Client: The target is the bacterial ribonuclease P protein component.

Its sequence is: MLASKYRLKKRMNFARCEIDGRLIQSRSFGVEIYDRKDKDNSRFGFIISTRISKKAVVRNKIKRTISDYIRININMIKNGLDVVFLIKPAILKLNKEQIENEIYEIIIKNLQK

The starting minibinder is: SLIRFLRRAARSFRLDGLSEENNRRVKEALQEFYEEVKELPGELAEDPEEIERKAREFLESQREELKDNPKVGRIFLKVALRLAYAPDDYPFAQ

Backbone model:
Amino acid sequence: MLASKYRLKKRMNFARCEIDGRLIQSRSFGVEIYDRKDKDNSRFGFIISTRISKKAVVRNKIKRTISDYIRININMIKNGLDVVFLIKPAILKLNKEQIENEIYEIIIKNLQK
Amino acid sequence: SLIRFLRRAARSFRLDGLSEENNRRVKEALQEFYEEVKELPGELAEDPEEIERKAREFLESQREELKDNPKVGRIFLKVALRLAYAPDDYPFAQ
């Protein structure tokens, strides 16, 4: 689970990712990335529709799987980014390792120092 | 169907942090995309992966029109993805 300083908050910050962020597409999620061009912590947000699952337990497990992997790898991720994960239904067909492999590829190609 | 959300967004799209010109161009792209997909068969019109695929194909078909302002294409695709995958929480889908 990510510490509060790494969590993207406020509608205006999500809107900035929508307007000015670049989009990276994956099977399990779309990822919007906005470079704030500052030295503060990167921040991570999640859009998980009830269309993915009506069960909050399932949606929270998805969020936890992604955020725990980000937490473990936070030192290789550059600062100053706002990052939004838009979850796709295909994620339900993947195990934890497969989801983490998708996140790893995103980190290596787009987010690493 | 997911097409109804696209129709609504094509009519109402406007982001306050986006210029008037770029708002107009994104809205026009959404309208044109709606015209291309409004006749999709029911199974395809309800499949978010099909809508995403069609949106990416549409964006490629607009490459020449959008090459001078890639921001319009990027916003179009992000909007299309929100409409496909999280329409119930997206203001322009309502």

Consultant: Every structure here, like every gain, loss or tie, is computed rather than measured.

Client: Rate the binder replacements Ile75→Val and Asp88→Glu: do they help, hurt or neither?

Consultant: They are predicted to help, and become the running best. Helix residue 75 still rests against the target's Ile19. Loop residue 88 keeps its salt bridge to target Arg51, now also packing against it and hydrogen-bonding to Ser49. Neither replacement can be credited alone.

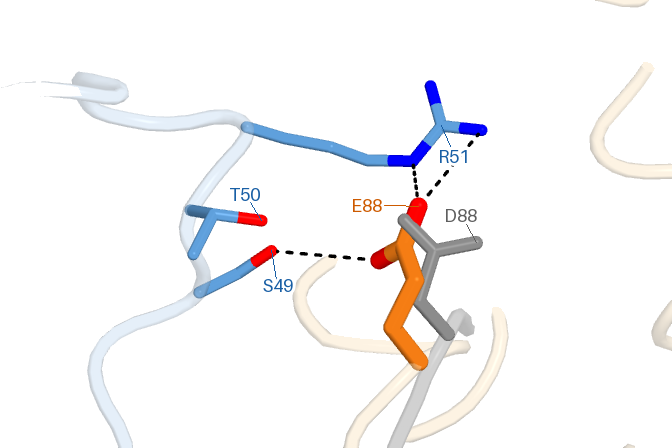
Asp88→Glu, with the old side chain gray, the new one orange, and target Ser49, Thr50 and Arg51 blue. Throughout, dashed lines are the polar contacts of just the one model drawn; a bond that most other predictions lack is treated as absent in the text.

Client: Is Ile51→Val likely to make the binder stickier?

Consultant: No, predicted binding is about unchanged, so the running best stands. Neither side chain at this helix position has a lasting contact with the target.

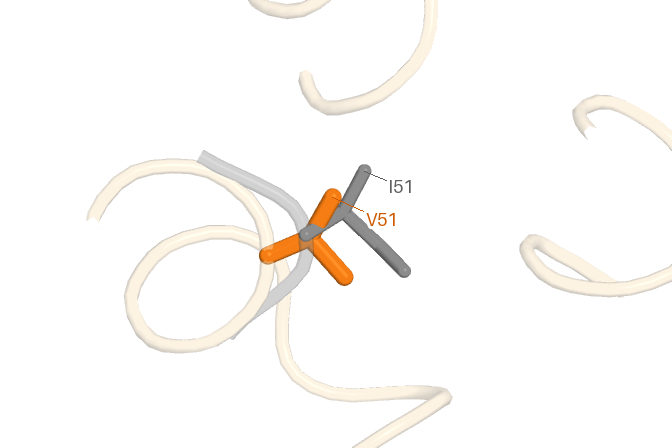
Ile51→Val, with no target residue close enough to draw.

Client: With Asp89→Leu, would the binder hold on more firmly?

Consultant: Yes, a firmer hold is predicted, and Leu89 is carried forward. The loop aspartate only grazes target residues 47 to 49, whereas leucine nestles against Ile47. A nonpolar side chain probably suits that neighbor better than a charge. The gain comes despite binder Glu88 losing its salt bridge.

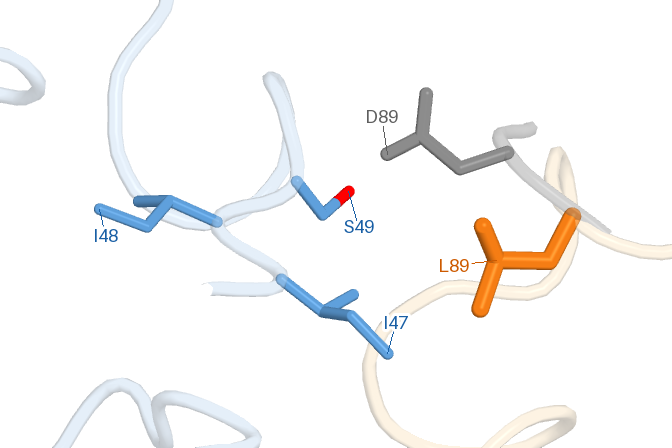
Asp89→Leu beside target Ile47, Ile48 and Ser49.

Client: Imagine the running best with Phe5→Tyr, Asp16→Pro and Phe92→Tyr. How does its affinity compare?

Consultant: Predicted affinity is higher, and all three are kept. Previously unengaged loop positions find partners: Pro16 meets the target's Met12, and Tyr92 its Arg11 and Ala15. Binder Tyr5 makes no steady contact, and Leu89 loses its packing. Covering more of this target helix may explain the gain, though no replacement is isolated.

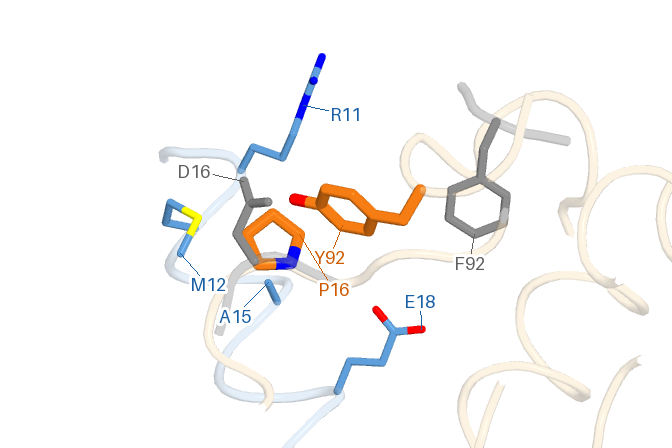
Phe92→Tyr and Asp16→Pro near target Arg11, Met12 and Ala15, with the old binder laid onto the new pose.

Client: What about Arg56→Glu, Lys78→Glu and Tyr90→Phe? Worth it?

Consultant: Probably not; binding is predicted to fall sharply. Binder Lys78 hydrogen-bonds to the target backbone at Glu18, Ile19 and Gly21. Glutamate loses those bonds and sits near target Glu32, which likely repels it. Binder Phe90 lacks the hydroxyl for bonding to target Glu18 and shifts to Ile47. Position 56 remains peripheral.

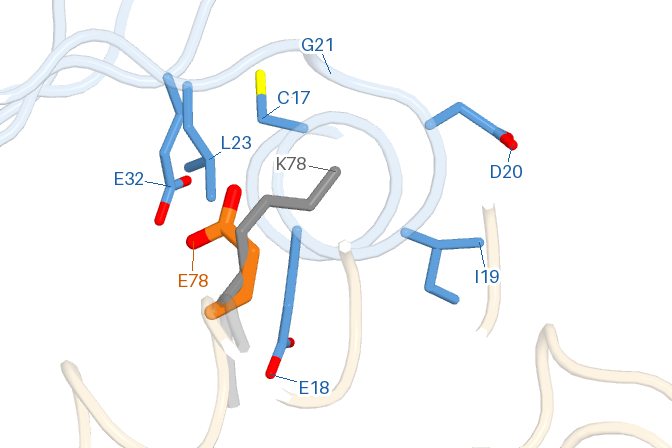
Lys78→Glu among target Glu18, Ile19, Gly21, Leu23 and Glu32.

Client: Which way does affinity move with Glu88→Gln, Pro91→Asp and Tyr92→Trp?

Consultant: Steeply downward, by prediction. Gln88 keeps the hydrogen bond to target Ser49 but drops those Glu88 now makes to Thr50. Binder positions 91 and 92 let go of target Arg11, and 92 also leaves Ala15. A loosened tail is a plausible cause.

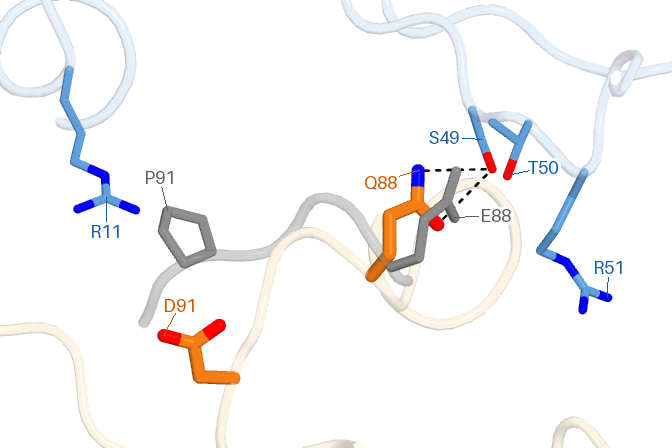
Glu88→Gln and Pro91→Asp with target Arg11, Ser49, Thr50 and Arg51.

Client: How do you rate Leu77→Ile, Val79→Leu and Arg82→Lys?

Consultant: They hurt predicted binding. Ile77 still touches target Leu23, and Leu79 gains contact with target Glu18. Lys82 preserves the salt bridges to target Glu18 and Glu32 but loses arginine's hydrogen bond to the Phe14 backbone. Binder Tyr90 also loses its hydrogen bond, so keeping the charge may not preserve the surrounding network.

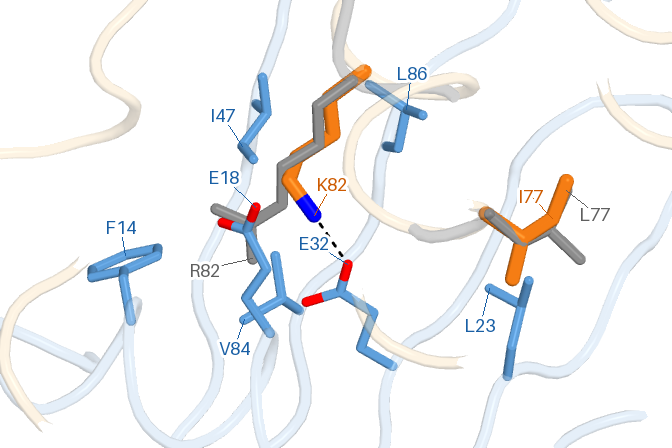
Arg82→Lys and Leu77→Ile with target Phe14, Glu18, Leu23 and Glu32.

Client: Are Pro16→Lys, Leu81→Ala and Pro91→Leu likely to make it stickier?

Consultant: No, it is predicted to be less sticky. Replacing the prolines forfeits contact with target Met12 and Arg11, and alanine seems too short to reach target Leu23 as leucine does. Any of these packing losses could contribute.

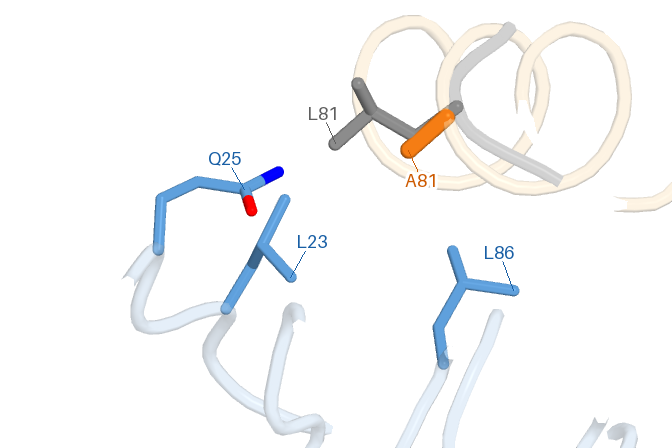
Leu81→Ala near target Leu23, Gln25 and Leu86.

Client: Would Leu15→Phe, Arg82→Tyr and Ala86→Ser give a firmer hold?

Consultant: No, a far weaker one is predicted, with no reliable placement on the target. In the running best, Leu15 lies against target Ala15, Glu18 and Ile19, and Ala86 against target Ser49. Tyrosine cannot reproduce binder Arg82's salt bridges, but the new contacts are unknown.

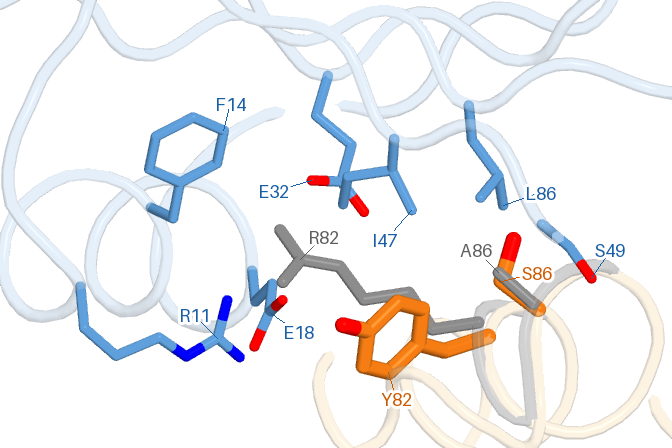
Arg82→Tyr and Ala86→Ser with target Phe14, Glu18, Glu32 and Ser49.

Client: Imagine only Pro16→Ala and Pro87→Ala differ from the running best. How does affinity compare?

Consultant: Computed affinity is much lower, and the binding position is uncertain. These prolines rest on target Met12 and Arg51. Alanine offers less surface and a more flexible backbone, so both packing and loop shape may suffer.

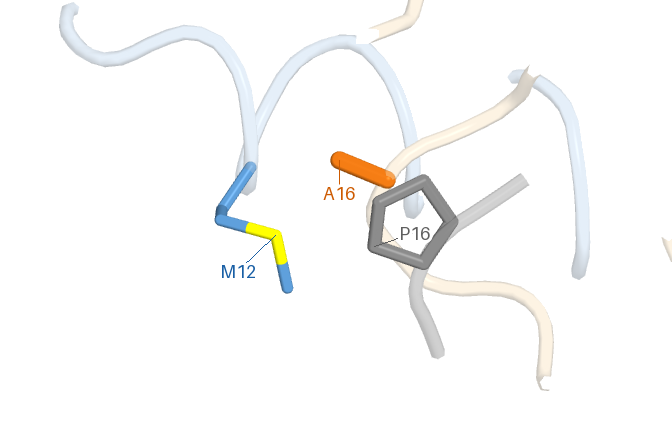
Pro16→Ala beside target Met12.

Client: Are Glu46→Met, Arg82→Val and Pro87→Tyr worth making?

Consultant: Probably not; a large drop in binding is predicted, without a trustworthy pose. The round removes the charges that pair binder Glu46 with target Arg51, and binder Arg82 with target Glu18 and Glu32, along with the proline touching Arg51. Lost charge pairing is one possible explanation.

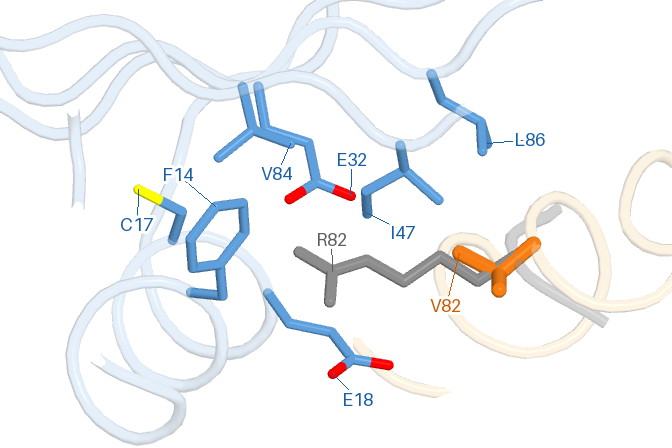
Arg82→Val, laid onto the earlier design's pose, near target Phe14, Glu18, Glu32 and Ile47.

Client: Where does affinity go with Glu88→Tyr, Pro91→Gln and Tyr92→Glu?

Consultant: Far downward in the prediction, and the new contacts cannot be trusted. The original residues engage target Ser49, Thr50, Arg11 and Ala15. Changing these tail positions together again fares badly, suggesting that they help anchor the binder.

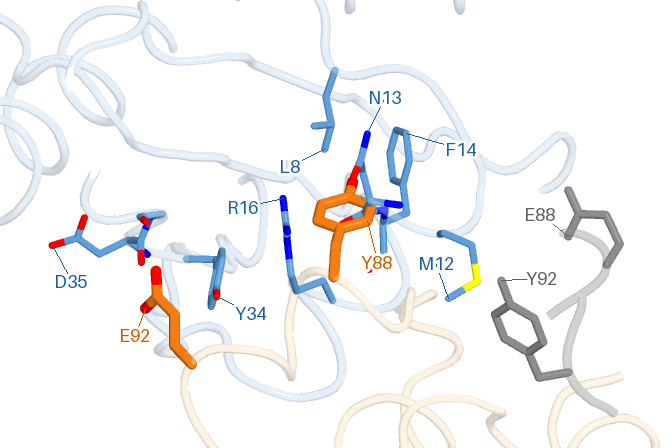
Glu88→Tyr and Tyr92→Glu, laid onto the earlier design's pose, with target Met12, Asn13, Phe14 and Arg16.

Client: Do Glu46→Gln and Tyr90→Asp help, hurt or neither?

Consultant: They are predicted to hurt. Gln46 retains the backbone hydrogen bond with target Arg51 but, being neutral, loses the salt bridge. Asp90 gives up tyrosine's packing and hydrogen bond with target Glu18. Binder Tyr92 takes these over, apparently without making up the loss.

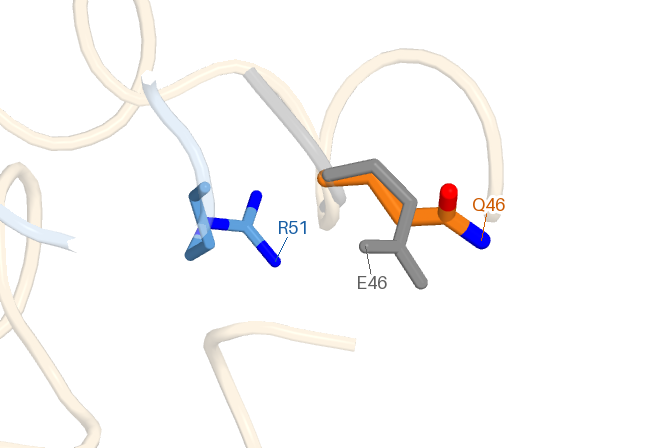
Glu46→Gln beside target Arg51.

Client: Is the binder likely to be stickier with Gly17→Ser, Lys78→Glu and Arg82→Gln?

Consultant: No, it is expected to be much less sticky, and no convincing pose emerges. Gly17 only brushes target Met12 and Ile19. The likelier problem is that the binder helix facing target Glu18 and Glu32 loses positive charges and gains a negative one.

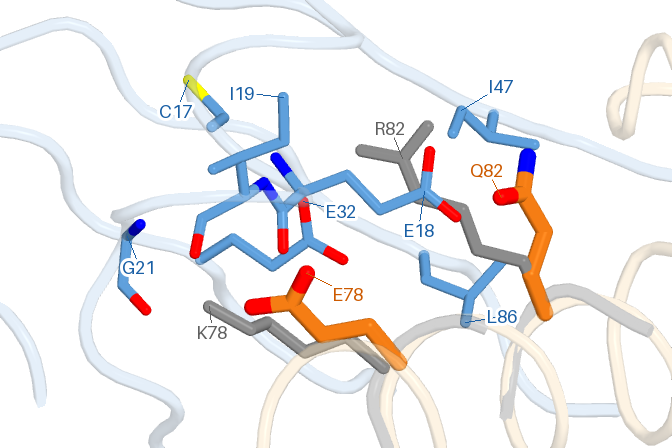
Lys78→Glu and Arg82→Gln, laid onto the earlier design's pose, near target Glu18, Gly21 and Glu32.

Client: Would it hold more firmly with Arg56→Leu and Lys78→Ala?

Consultant: No, the predicted hold is about the same, and the running best stays. Position 56 has little contact either way. Ala78 still touches target Glu18 and Leu23 but loses lysine's bonds to the backbone. Binder Arg74 now bonds to target Ile19's backbone, perhaps compensating. Lysine thus looks dispensable, so the Glu78 rounds more likely suffer from the negative charge or their other replacements.

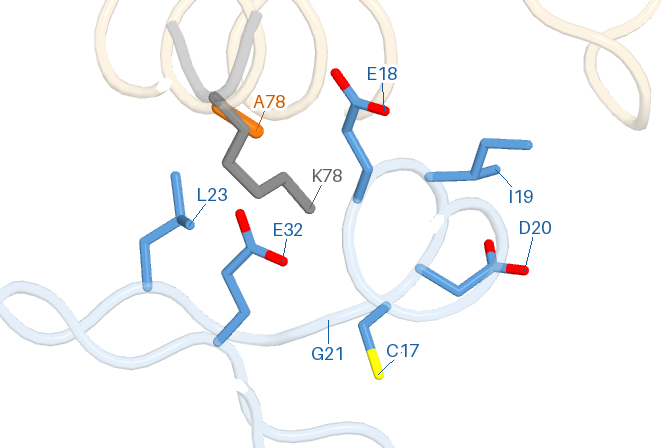
Lys78→Ala among target Glu18, Ile19, Gly21, Leu23 and Glu32.

Client: Imagine Glu88→Asp alone. How does affinity compare?

Consultant: Modelled affinity is comparable, so Glu88 stays. Aspartate makes the same hydrogen bonds to target Ser49 and Thr50. Side-chain length seems unimportant in this design, which cautions against crediting Glu88 for the first round's gain.

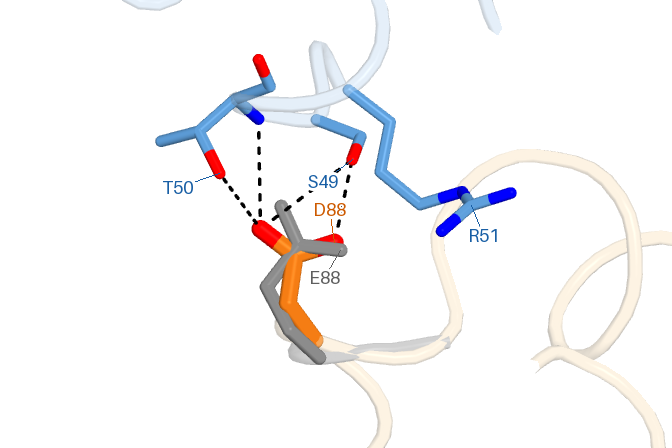
Glu88→Asp beside target Ser49, Thr50 and Arg51.

Client: Which design is best overall?

Consultant: The one from round four, carrying Phe5→Tyr, Asp16→Pro, Ile75→Val, Asp88→Glu, Asp89→Leu and Phe92→Tyr. It is predicted to bind far better than the start, with a confidently modelled interface.

Its sequence is: SLIRYLRRAARSFRLPGLSEENNRRVKEALQEFYEEVKELPGELAEDPEEIERKAREFLESQREELKDNPKVGRVFLKVALRLAYAPELYPYAQ

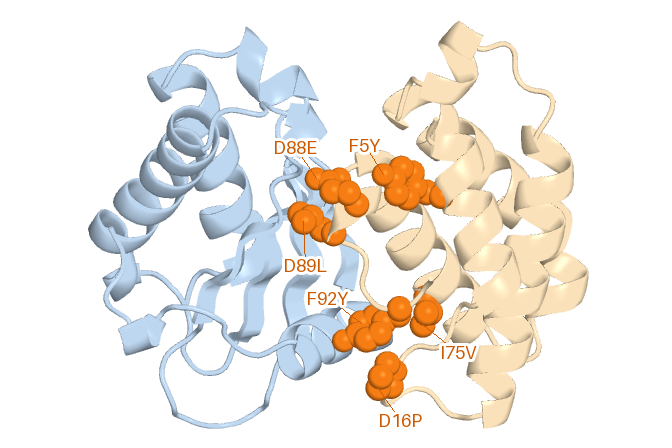
The final complex, with the target pale blue, the binder pale orange, and side chains that differ from the start as orange spheres.

Client: What does this target want from a binder?

Consultant: The predictions favor a helix that presents Arg82 to the target's acidic Glu18 and Glu32. Around it, nonpolar binder residues 15, 75, 77 and 81 cover target Ile19 and Leu23, while binder Tyr85 lies on target Leu86, Lys88 and Pro89. Acidic binder residues 46 and 52 pair with target Arg51 and Lys88.

In the binder's loops, they favor prolines at 16, 87 and 91, tyrosines at 90 and 92, either acid at 88, and leucine over aspartate at 89, the only gain traced to a single replacement. They disfavor negative charge at 78 or 90, replacing Arg82, shrinking Leu81 and removing those prolines, though each warning rests on replacements made in combination.